# Design review: a minibinder for a BrnT family toxin

The target is a BrnT family toxin from Komarekiella delphini-convector.

Target sequence: MRFTWDENKRQLNLGKHGFDFVDASQVFEGVTFTFEDERYAYGEQRFITLELLRRRVVVIAHTEVGDEIRVISMREGTKREQIIFFQSLSN

Starting binder: MERVNKNLTEEKLEEIKEVLGELLEELKKDVSENKDSSEIMFYLLSLAEKNYEKILKGNDAKAFKTFVQLYKIVFDMLEEIKKANQ

Here is the predicted structure of the unmutated complex.
């Protein structure tokens, strides 16, 4: 599994949200809940992955094509999203 | 499609417990500070706290599930109160 991203987006995301895309591999090795993001017609298949990183529930928007994961954004989850994550672990 | 990876190390389990505790304490504070909170909300929080204590003592899967359910119920009740006050 390999991770890719737009470097400009990595820098913007790090400045805005405090999460670095280089940590994505750590997230995907841990305890995760992933679902398809169908909120918009993106023109490609997109996913949301929820996981704990450094005692925070993080939300990662990404694509998956073959063994490549392209990271689009990383941010802290809302309380609603944190509940979704912990519910996924409890079932 | 949905998928769950439950590759739980002891380090990750401890991290989960810490986050759940922080969530519980924050919800308890928010409920106590809202004048429209009901006695049933405080009772459900006390049950959530008892289940959290079981999680801390033994990684109790039933207690974990019950805690998350109780937390969500109280969180949703508080959100409805806030919506009604808009």
């Amino acid at each position: 599994m390999r991770f890719t991203w737009d470097e400009n987006k990595r820098q913007l995301n790090l400045g805005k949200h405090g999460f670095d895309f280089v940590d994505a591999s750590q997230v995907f090795e841990g305890v995760t809940f992933t679902f398809e993001d169908e909120r918009y017609a993106y023109g490609e298949q997109r996913f949301i992955t929820l996981e704990l990183l450094r005692r925070r529930v993080v939300v990662i928007a990404h694509t998956e094509v073959g063994d490549e994961i392209r990271v689009i954004s990383m941010r802290e989850g809302t309380k609603r999203e944190q509940i979704i994550f912990f519910q996924s672990l409890s079932n | 499609m949905e998928r769950v990876n439950k590759n739980l190390t002891e380090e990750k389990l401890e991290e989960i417990k810490e986050v759940l505790g922080e969530l519980l304490e924050e919800l308890k504070k928010d409920v106590s500070e809202n004048k429209d909170s009901s006695e049933i909300m405080f009772y459900l929080l006390s049950l959530a706290e008892k289940n959290y204590e079981k999680i801390l003592k033994g990684n109790d899967a039933k207690a974990f599930k019950t805690f998350v359910q109780l937390y969500k119920i109280v969180f949703d009740m508080l959100e409805e109160i806030k919506k009604a006050n808009q």

The structures and outcomes here are all computed predictions, not measurements, and real binding may differ.

## The binder's strand and first helix

Step 1 makes the swaps E2D and E22R in the starting binder. E2, on its strand, rests against target F33, while E22, on its first helix, has no stable partner. Predicted binding goes down, and the starting binder remains the working design.

D2 still meets target F33 and R22 hydrogen-bonds to the backbone of target R55, but binder M1 loses its backbone bond to target E36, and binder E15 leaves target L52. These losses may outweigh the new bond.

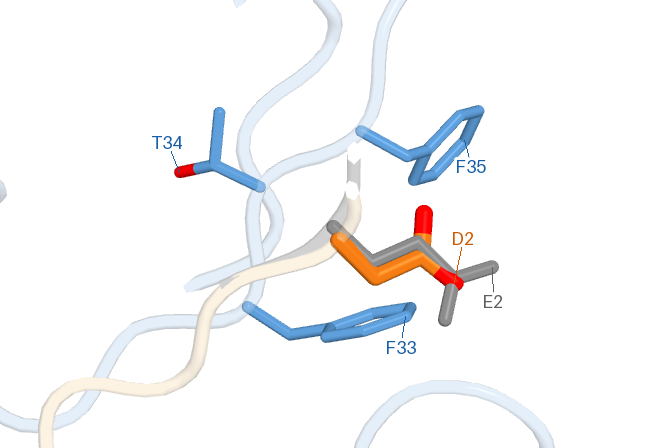
E2D beside target F33, T34 and F35, with the old side chain gray, the new one orange and target residues blue. Dashes in these pictures mark polar contacts in a single prediction; the discussion ignores those that don't recur across predictions.

Step 2 pairs L8N with L23F. Binder L8 sits in a loop against target V31, and L23, on the first helix, touches target K79 and F86. What the pair produces is weaker predicted binding, so it is dropped.

N8 keeps the contact with target V31, F23 meets target Q82 and F86, and binder N7 loses its bond to the backbone of target E29. A polar residue may suit the valine poorly, or the rigid ring may fit less well than leucine.

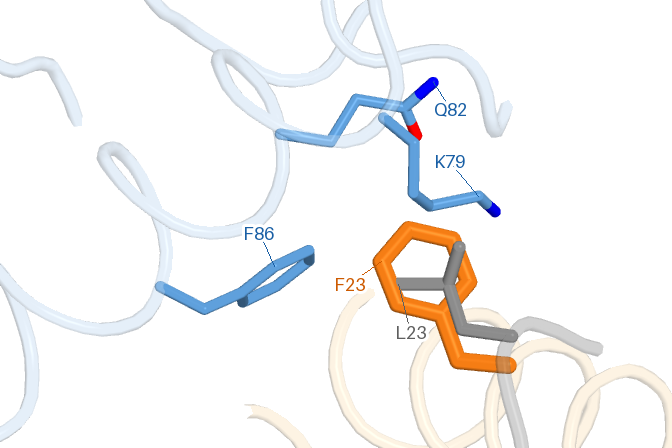
L23F with target K79, Q82 and F86.

Step 3 tries L23Q, again replacing the leucine beside target K79 and F86, with E79M, at a third-helix position that only grazes target R80. The swaps seem to diminish modelled affinity and are set aside.

Q23 trades its packing for a hydrogen bond to target Q82, while M79 stays marginal. Losing nonpolar contact with target F86 is the likely cost.

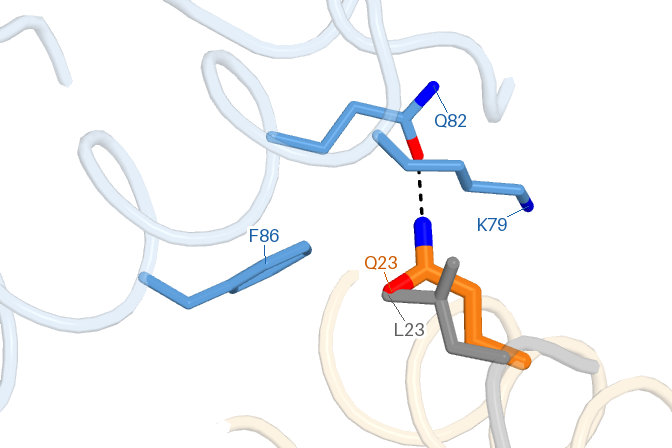
L23Q with target K79, Q82 and F86.

Step 4 combines L23M, at the same site by target K79 and F86, with N34V, in a binder loop outside the interface. The complex is predicted to bind more tightly, and both swaps enter the working design.

M23 lies against target F86, and V34 finds no lasting contact. Flexible, nonpolar methionine may fit the aromatic ring better, though an indirect effect of V34 is also possible.

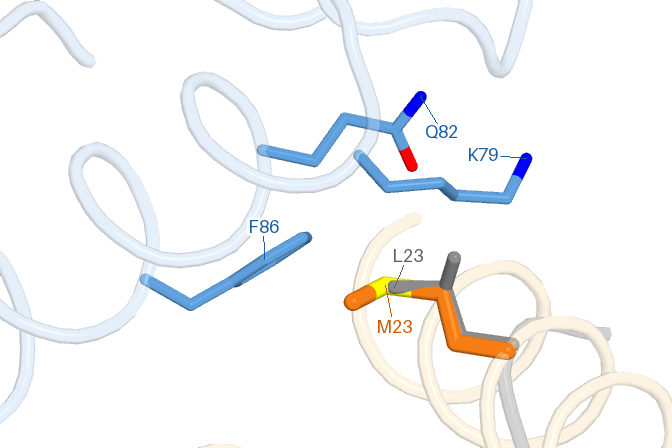
L23M with target K79, Q82 and F86.

## The helical face of the binder

Step 5 makes L20Y and K72I. Binder L20, on the first helix, touches target F86, and K72, on the third, touches target I83. Owing to these swaps, the modelled complex weakens greatly, and neither is kept.

Both positions retain their partners, and I72 adds target Q87, but binder F64 and V68 come away from target F86. The larger tyrosine may crowd the nonpolar cluster around that ring.

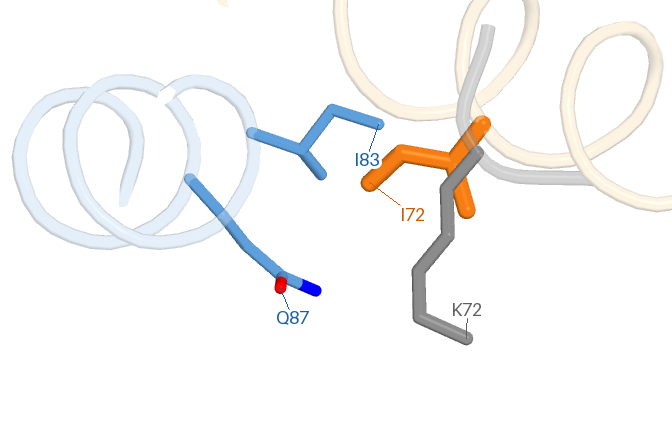
K72I beside target I83 and Q87.

Step 6 tries E15I and E26G on the first helix. E15 lies against target L52 and R55 and bonds to the latter's backbone, while E26 forms a salt bridge with target K79. Computed affinity roughly matches that of the working design, which stays as it is.

I15 touches only target R55 and G26 has no steady partner. Binder V19 leaves target L52, and binder N7 loses its bond to target E29. The contacts do not explain why so much can go at so little cost.

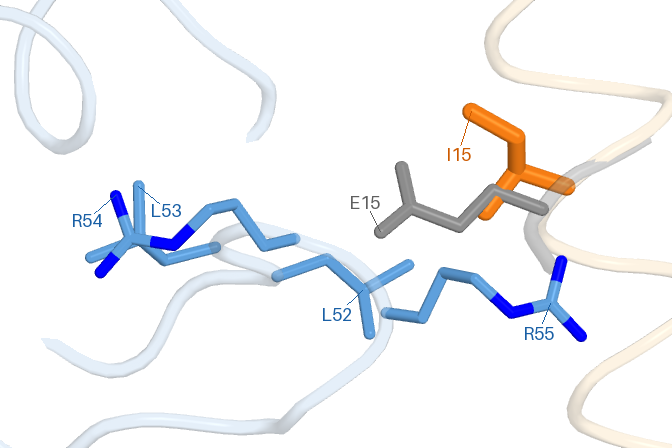
E15I with target L52, L53, R54 and R55.

## The strand pairing and the helix contacts

Step 7 pairs R3Q with K72L. Binder R3 rests on target T34, pairs with its backbone and forms a salt bridge with target E64; binder K72 touches target I83. Predicted binding goes down sharply, and the pair is discarded.

L72 still meets target I83, but Q3 disengages, binder M1 loses target E36, and binder E2 and V4 leave target F33. This suggests that the arginine helps anchor the end of the strand.

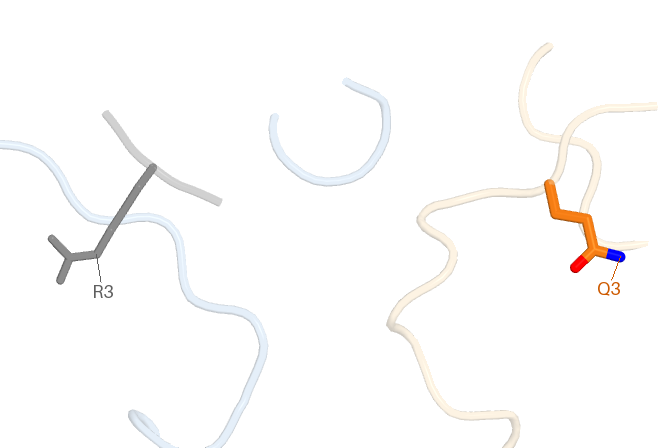
R3Q, with the old binder laid onto the new pose and no target residue near enough to draw.

Step 8 makes V4R and M23N, replacing binder residues that lie against target F33 and F86, respectively. The result is much weaker predicted binding, so the working design is unchanged.

R4 bonds to the backbone of target T32 and forms a salt bridge with target E64, while binder E2 replaces R3 as the backbone partner of target T34. The strand appears to slip out of register. N23 exchanges target F86 for hydrogen bonds to target K79 and Q82, so either swap could be costly.

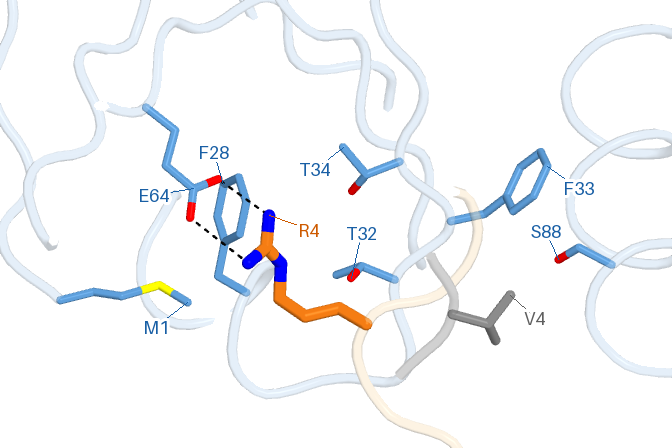
V4R among target residues including T32, F33, T34, E64 and S88.

## Around target F86 and R55

Step 9 introduces L20F and V68Y. Both old residues touch target F86, and V68, on the third helix, also touches target Q87. The pair seems to diminish computed affinity severely and is dropped.

F20 stays on target F86, but Y68 leaves it, lying against target Q87 and S90 and hydrogen-bonding to the serine. Binder F64 also loses target F86. As in step 5, added bulk probably disrupts a close fit.

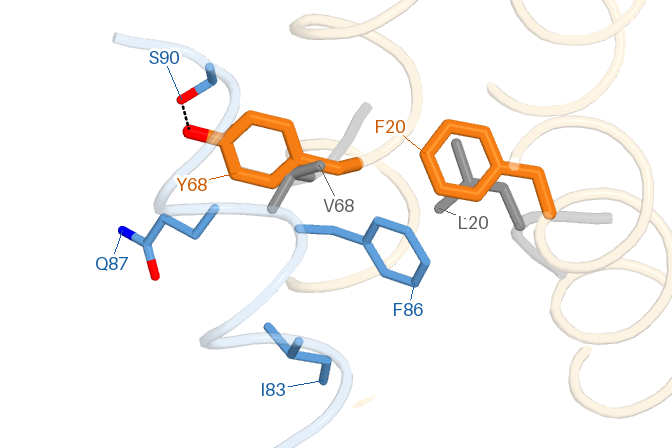
V68Y and L20F with target I83, F86, Q87 and S90.

Step 10 combines E22R on the first helix with I73T on the third. Neither old residue contacts the target consistently. The variant is predicted to bind more tightly than the working design, and both swaps are carried forward.

R22 hydrogen-bonds to the backbone of target R55, T73 stays out of the interface, and binder V19 leaves target L52. The long arginine's new bond may help. However, it also forms in step 1, so the accompanying swap or the background probably matters, and E22R cannot take sole credit.

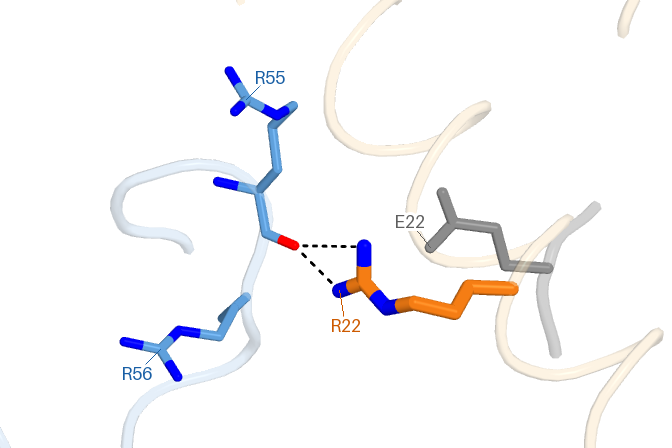
E22R beside target R55 and R56.

## Around target E64 and R80

Step 11 makes R3P and V19S. Binder R3 engages target T34 and E64, and V19, on the first helix, touches target R55 and F86. With these swaps the modelled complex weakens markedly, and both are rejected.

P3 makes no stable contact, binder E2 and V4 leave target F33, and binder N5 loses its bond to target G30. S19 keeps only target F86. Proline lacks the backbone NH used in strand pairing and cannot form the salt bridge, which plausibly loosens the strand.

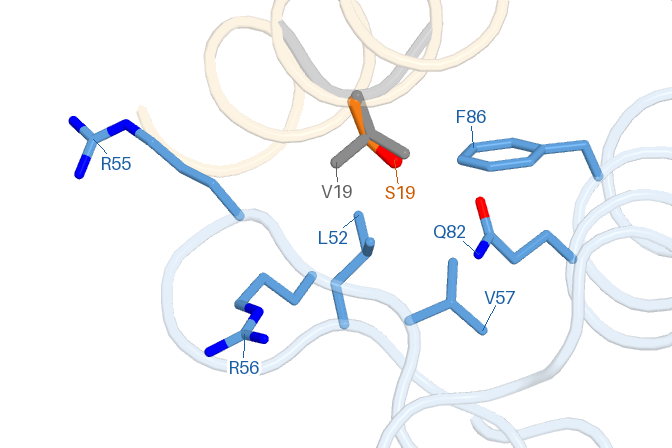
V19S among target residues including L52, R55 and F86.

Step 12 tries L20Y with K72R. Binder L20 touches target F86, and K72 now lies against target I83 and Q87. Expected affinity falls far below that of the working design, which is retained.

Y20 still meets target F86. R72 keeps target I83 and bonds to target Q87, but sits near the like charge of target R80. Binder E15 loses contacts with target R54 and R55, and binder N7 with target E29. Crowding at position 20 would fit the earlier steps, and repulsion may add to it.

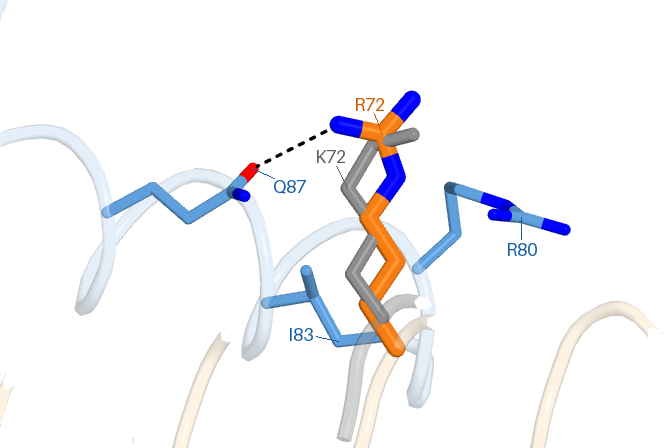
K72R with target R80, I83 and Q87.

Step 13 pairs R3Q with K72R, changing the binder's partner for target T34 and E64 and its partner for target I83 and Q87. Predicted binding goes down steeply, and neither swap is kept.

Q3 only brushes target T32 to T34, and binder N5, K6 and N7 each lose a contact. R72 touches target I83 and again lies near target R80. A loosened strand is a likely cause, as in step 7.

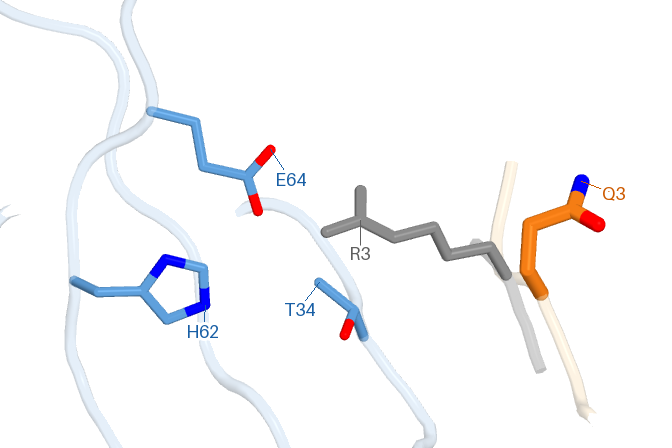
R3Q with target T34, H62 and E64.

Step 14 makes R3K and V68I. Binder R3 holds target T34 and E64, and V68 rests on target F86 and Q87. These conservative swaps produce far weaker modelled binding and are discarded.

I68 keeps both partners, but K3 has no steady contact, and binder K6, N7 and K12 lose interactions too. Positive charge alone seems insufficient at position 3; arginine's reach and its forked, hydrogen-bonding tip may be needed.

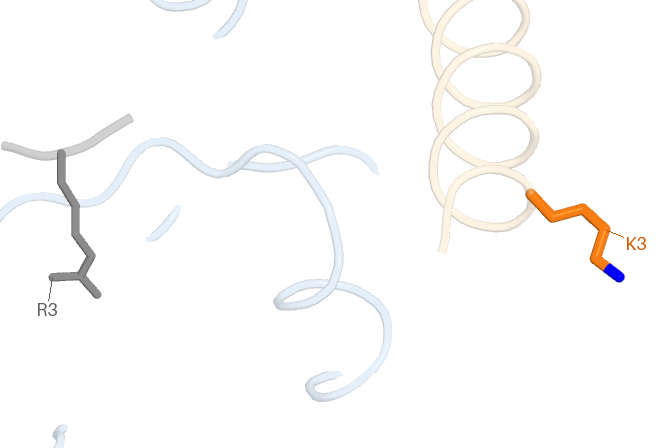
R3K, with the old binder laid onto the new pose and no target residue within drawing range.

Step 15 introduces R22W and K72W. Binder R22 bonds to the backbone of target R55, and K72 touches target I83 and Q87. The pair seems to diminish predicted affinity greatly and is dropped.

The variant cannot be placed reliably on the target, so its contacts offer no explanation. The tryptophans may simply be too large.

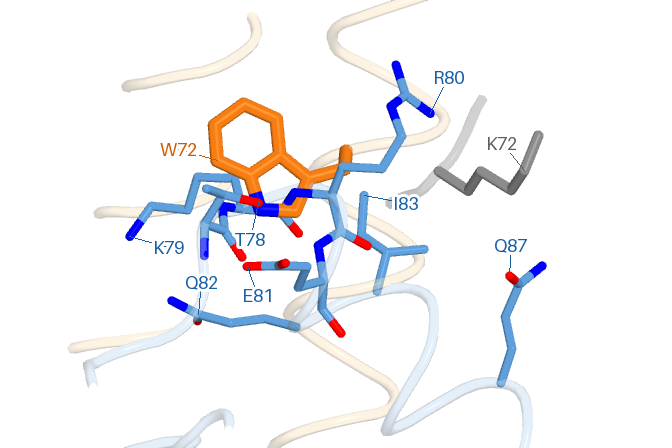
K72W, with the variant laid onto the earlier design's pose, near target residues including R80, I83 and Q87.

## The loop and strand along target V31 to F35

Step 16 tries L8M and L13I. Binder L8 touches target V31, while L13, on the first helix, has no regular target partner. The complex is expected to bind about as tightly as the working design, and the swaps are not adopted.

M8 keeps target V31 and I13 remains uninvolved. Binder E2 gains target F35, and binder K72 comes near target R80 without evident net cost. Both swaps preserve nonpolar character, which may be why they are tolerated.

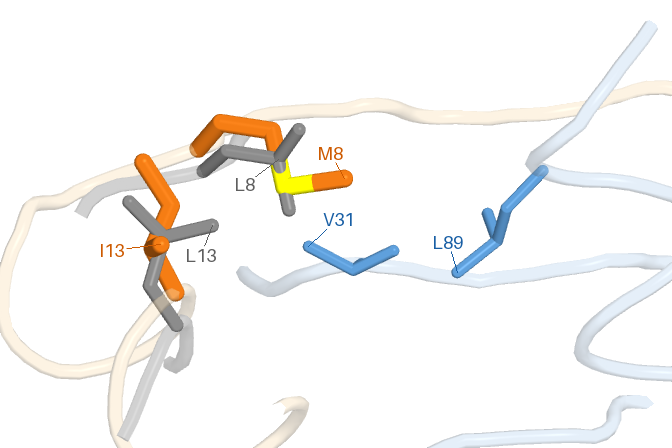
L8M and L13I with target V31 and L89.

Step 17 makes V4Q and K72P. Binder V4 lies on target F33, and K72 on target I83 and Q87. Owing to the pair, the predicted complex weakens, and the working design stands.

Q4 keeps target F33 and adds hydrogen bonds to target S88. P72 retains only target I83, while the backbone of binder V68 bonds to target Q87. Binder K6, N7 and E15 lose bonds to the target backbone. Those losses, or proline's disruption of the helix, may outweigh the gains.

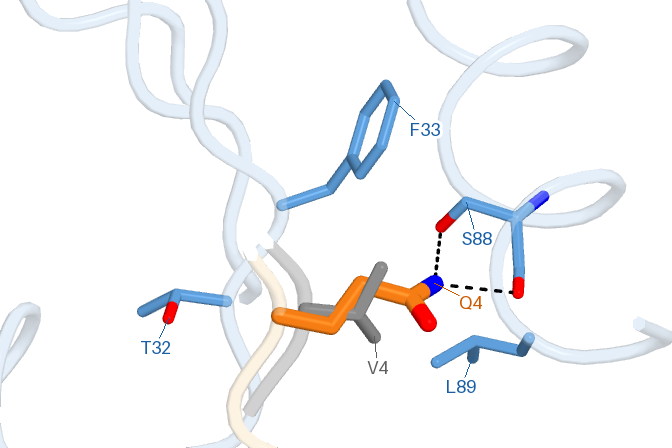
V4Q with target T32, F33, S88 and L89.

Step 18 pairs E2M with R3E. Binder E2 touches target F33, and R3 engages target T34 and E64. Computed affinity is much lower than the working design's, and both swaps are rejected.

M2 stays on target F33, but E3 keeps only the backbone bond to target T34. Binder K6 leaves target L89, and binder N7 leaves target E29. Replacing the salt bridge to target E64 with a like charge is the likely problem.

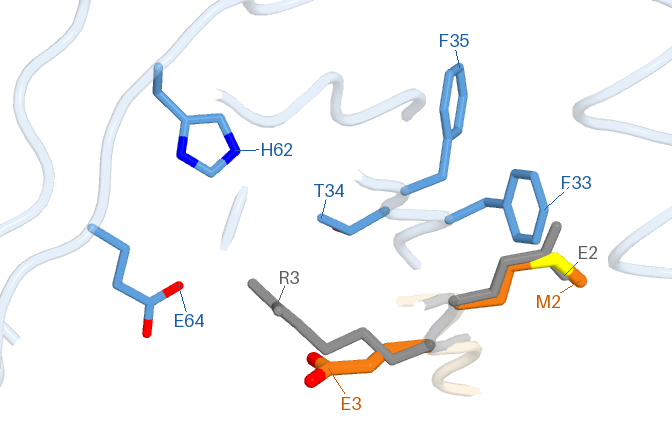
R3E and E2M with target F33, T34, F35, H62 and E64.

## The whole interface

The best design overall carries L23M, N34V, E22R and I73T. It is predicted to bind better than the starting binder, and its interface is modelled with confidence.

Final binder: MERVNKNLTEEKLEEIKEVLGRMLEELKKDVSEVKDSSEIMFYLLSLAEKNYEKILKGNDAKAFKTFVQLYKTVFDMLEEIKKANQ

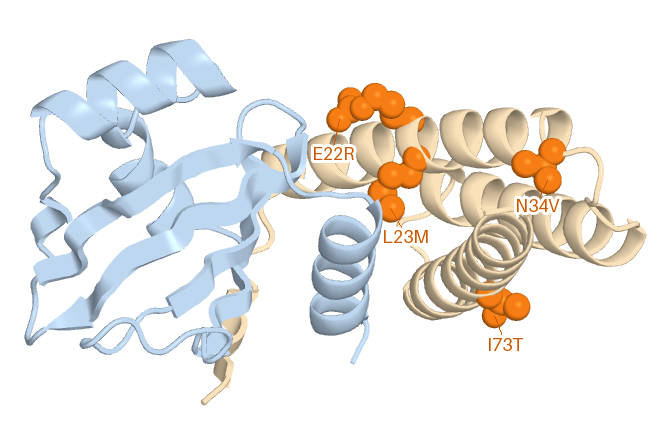
The final complex, with the target pale blue, the binder pale orange and side chains that differ from the start as orange spheres.

The predictions favor a binder strand paired with target T32 to E36, with arginine at position 3 reaching target E64 and valine at position 4 against target F33. Every variant replacing that arginine, even with lysine, fares far worse. All swaps come in pairs, however, so preferences at single positions remain inferences.

On the helices, the predictions favor nonpolar side chains around target F86, supplied by binder I16, V19, L20, M23, F64 and V68. Binder Y71, K72 and F75 cover target I83. At the edges, binder E18, E26 and D76 form salt bridges with target R55, K79 and R80, respectively, though the middle one may be dispensable, and binder R22 bonds to the backbone of target R55.

The modelled results argue against aromatic rings at binder positions 20 and 68, polar or aromatic residues at 23, and replacing K72, which no improved variant does. They favor preserving the strand register and the fit around target F86 over adding hydrogen bonds that disturb either.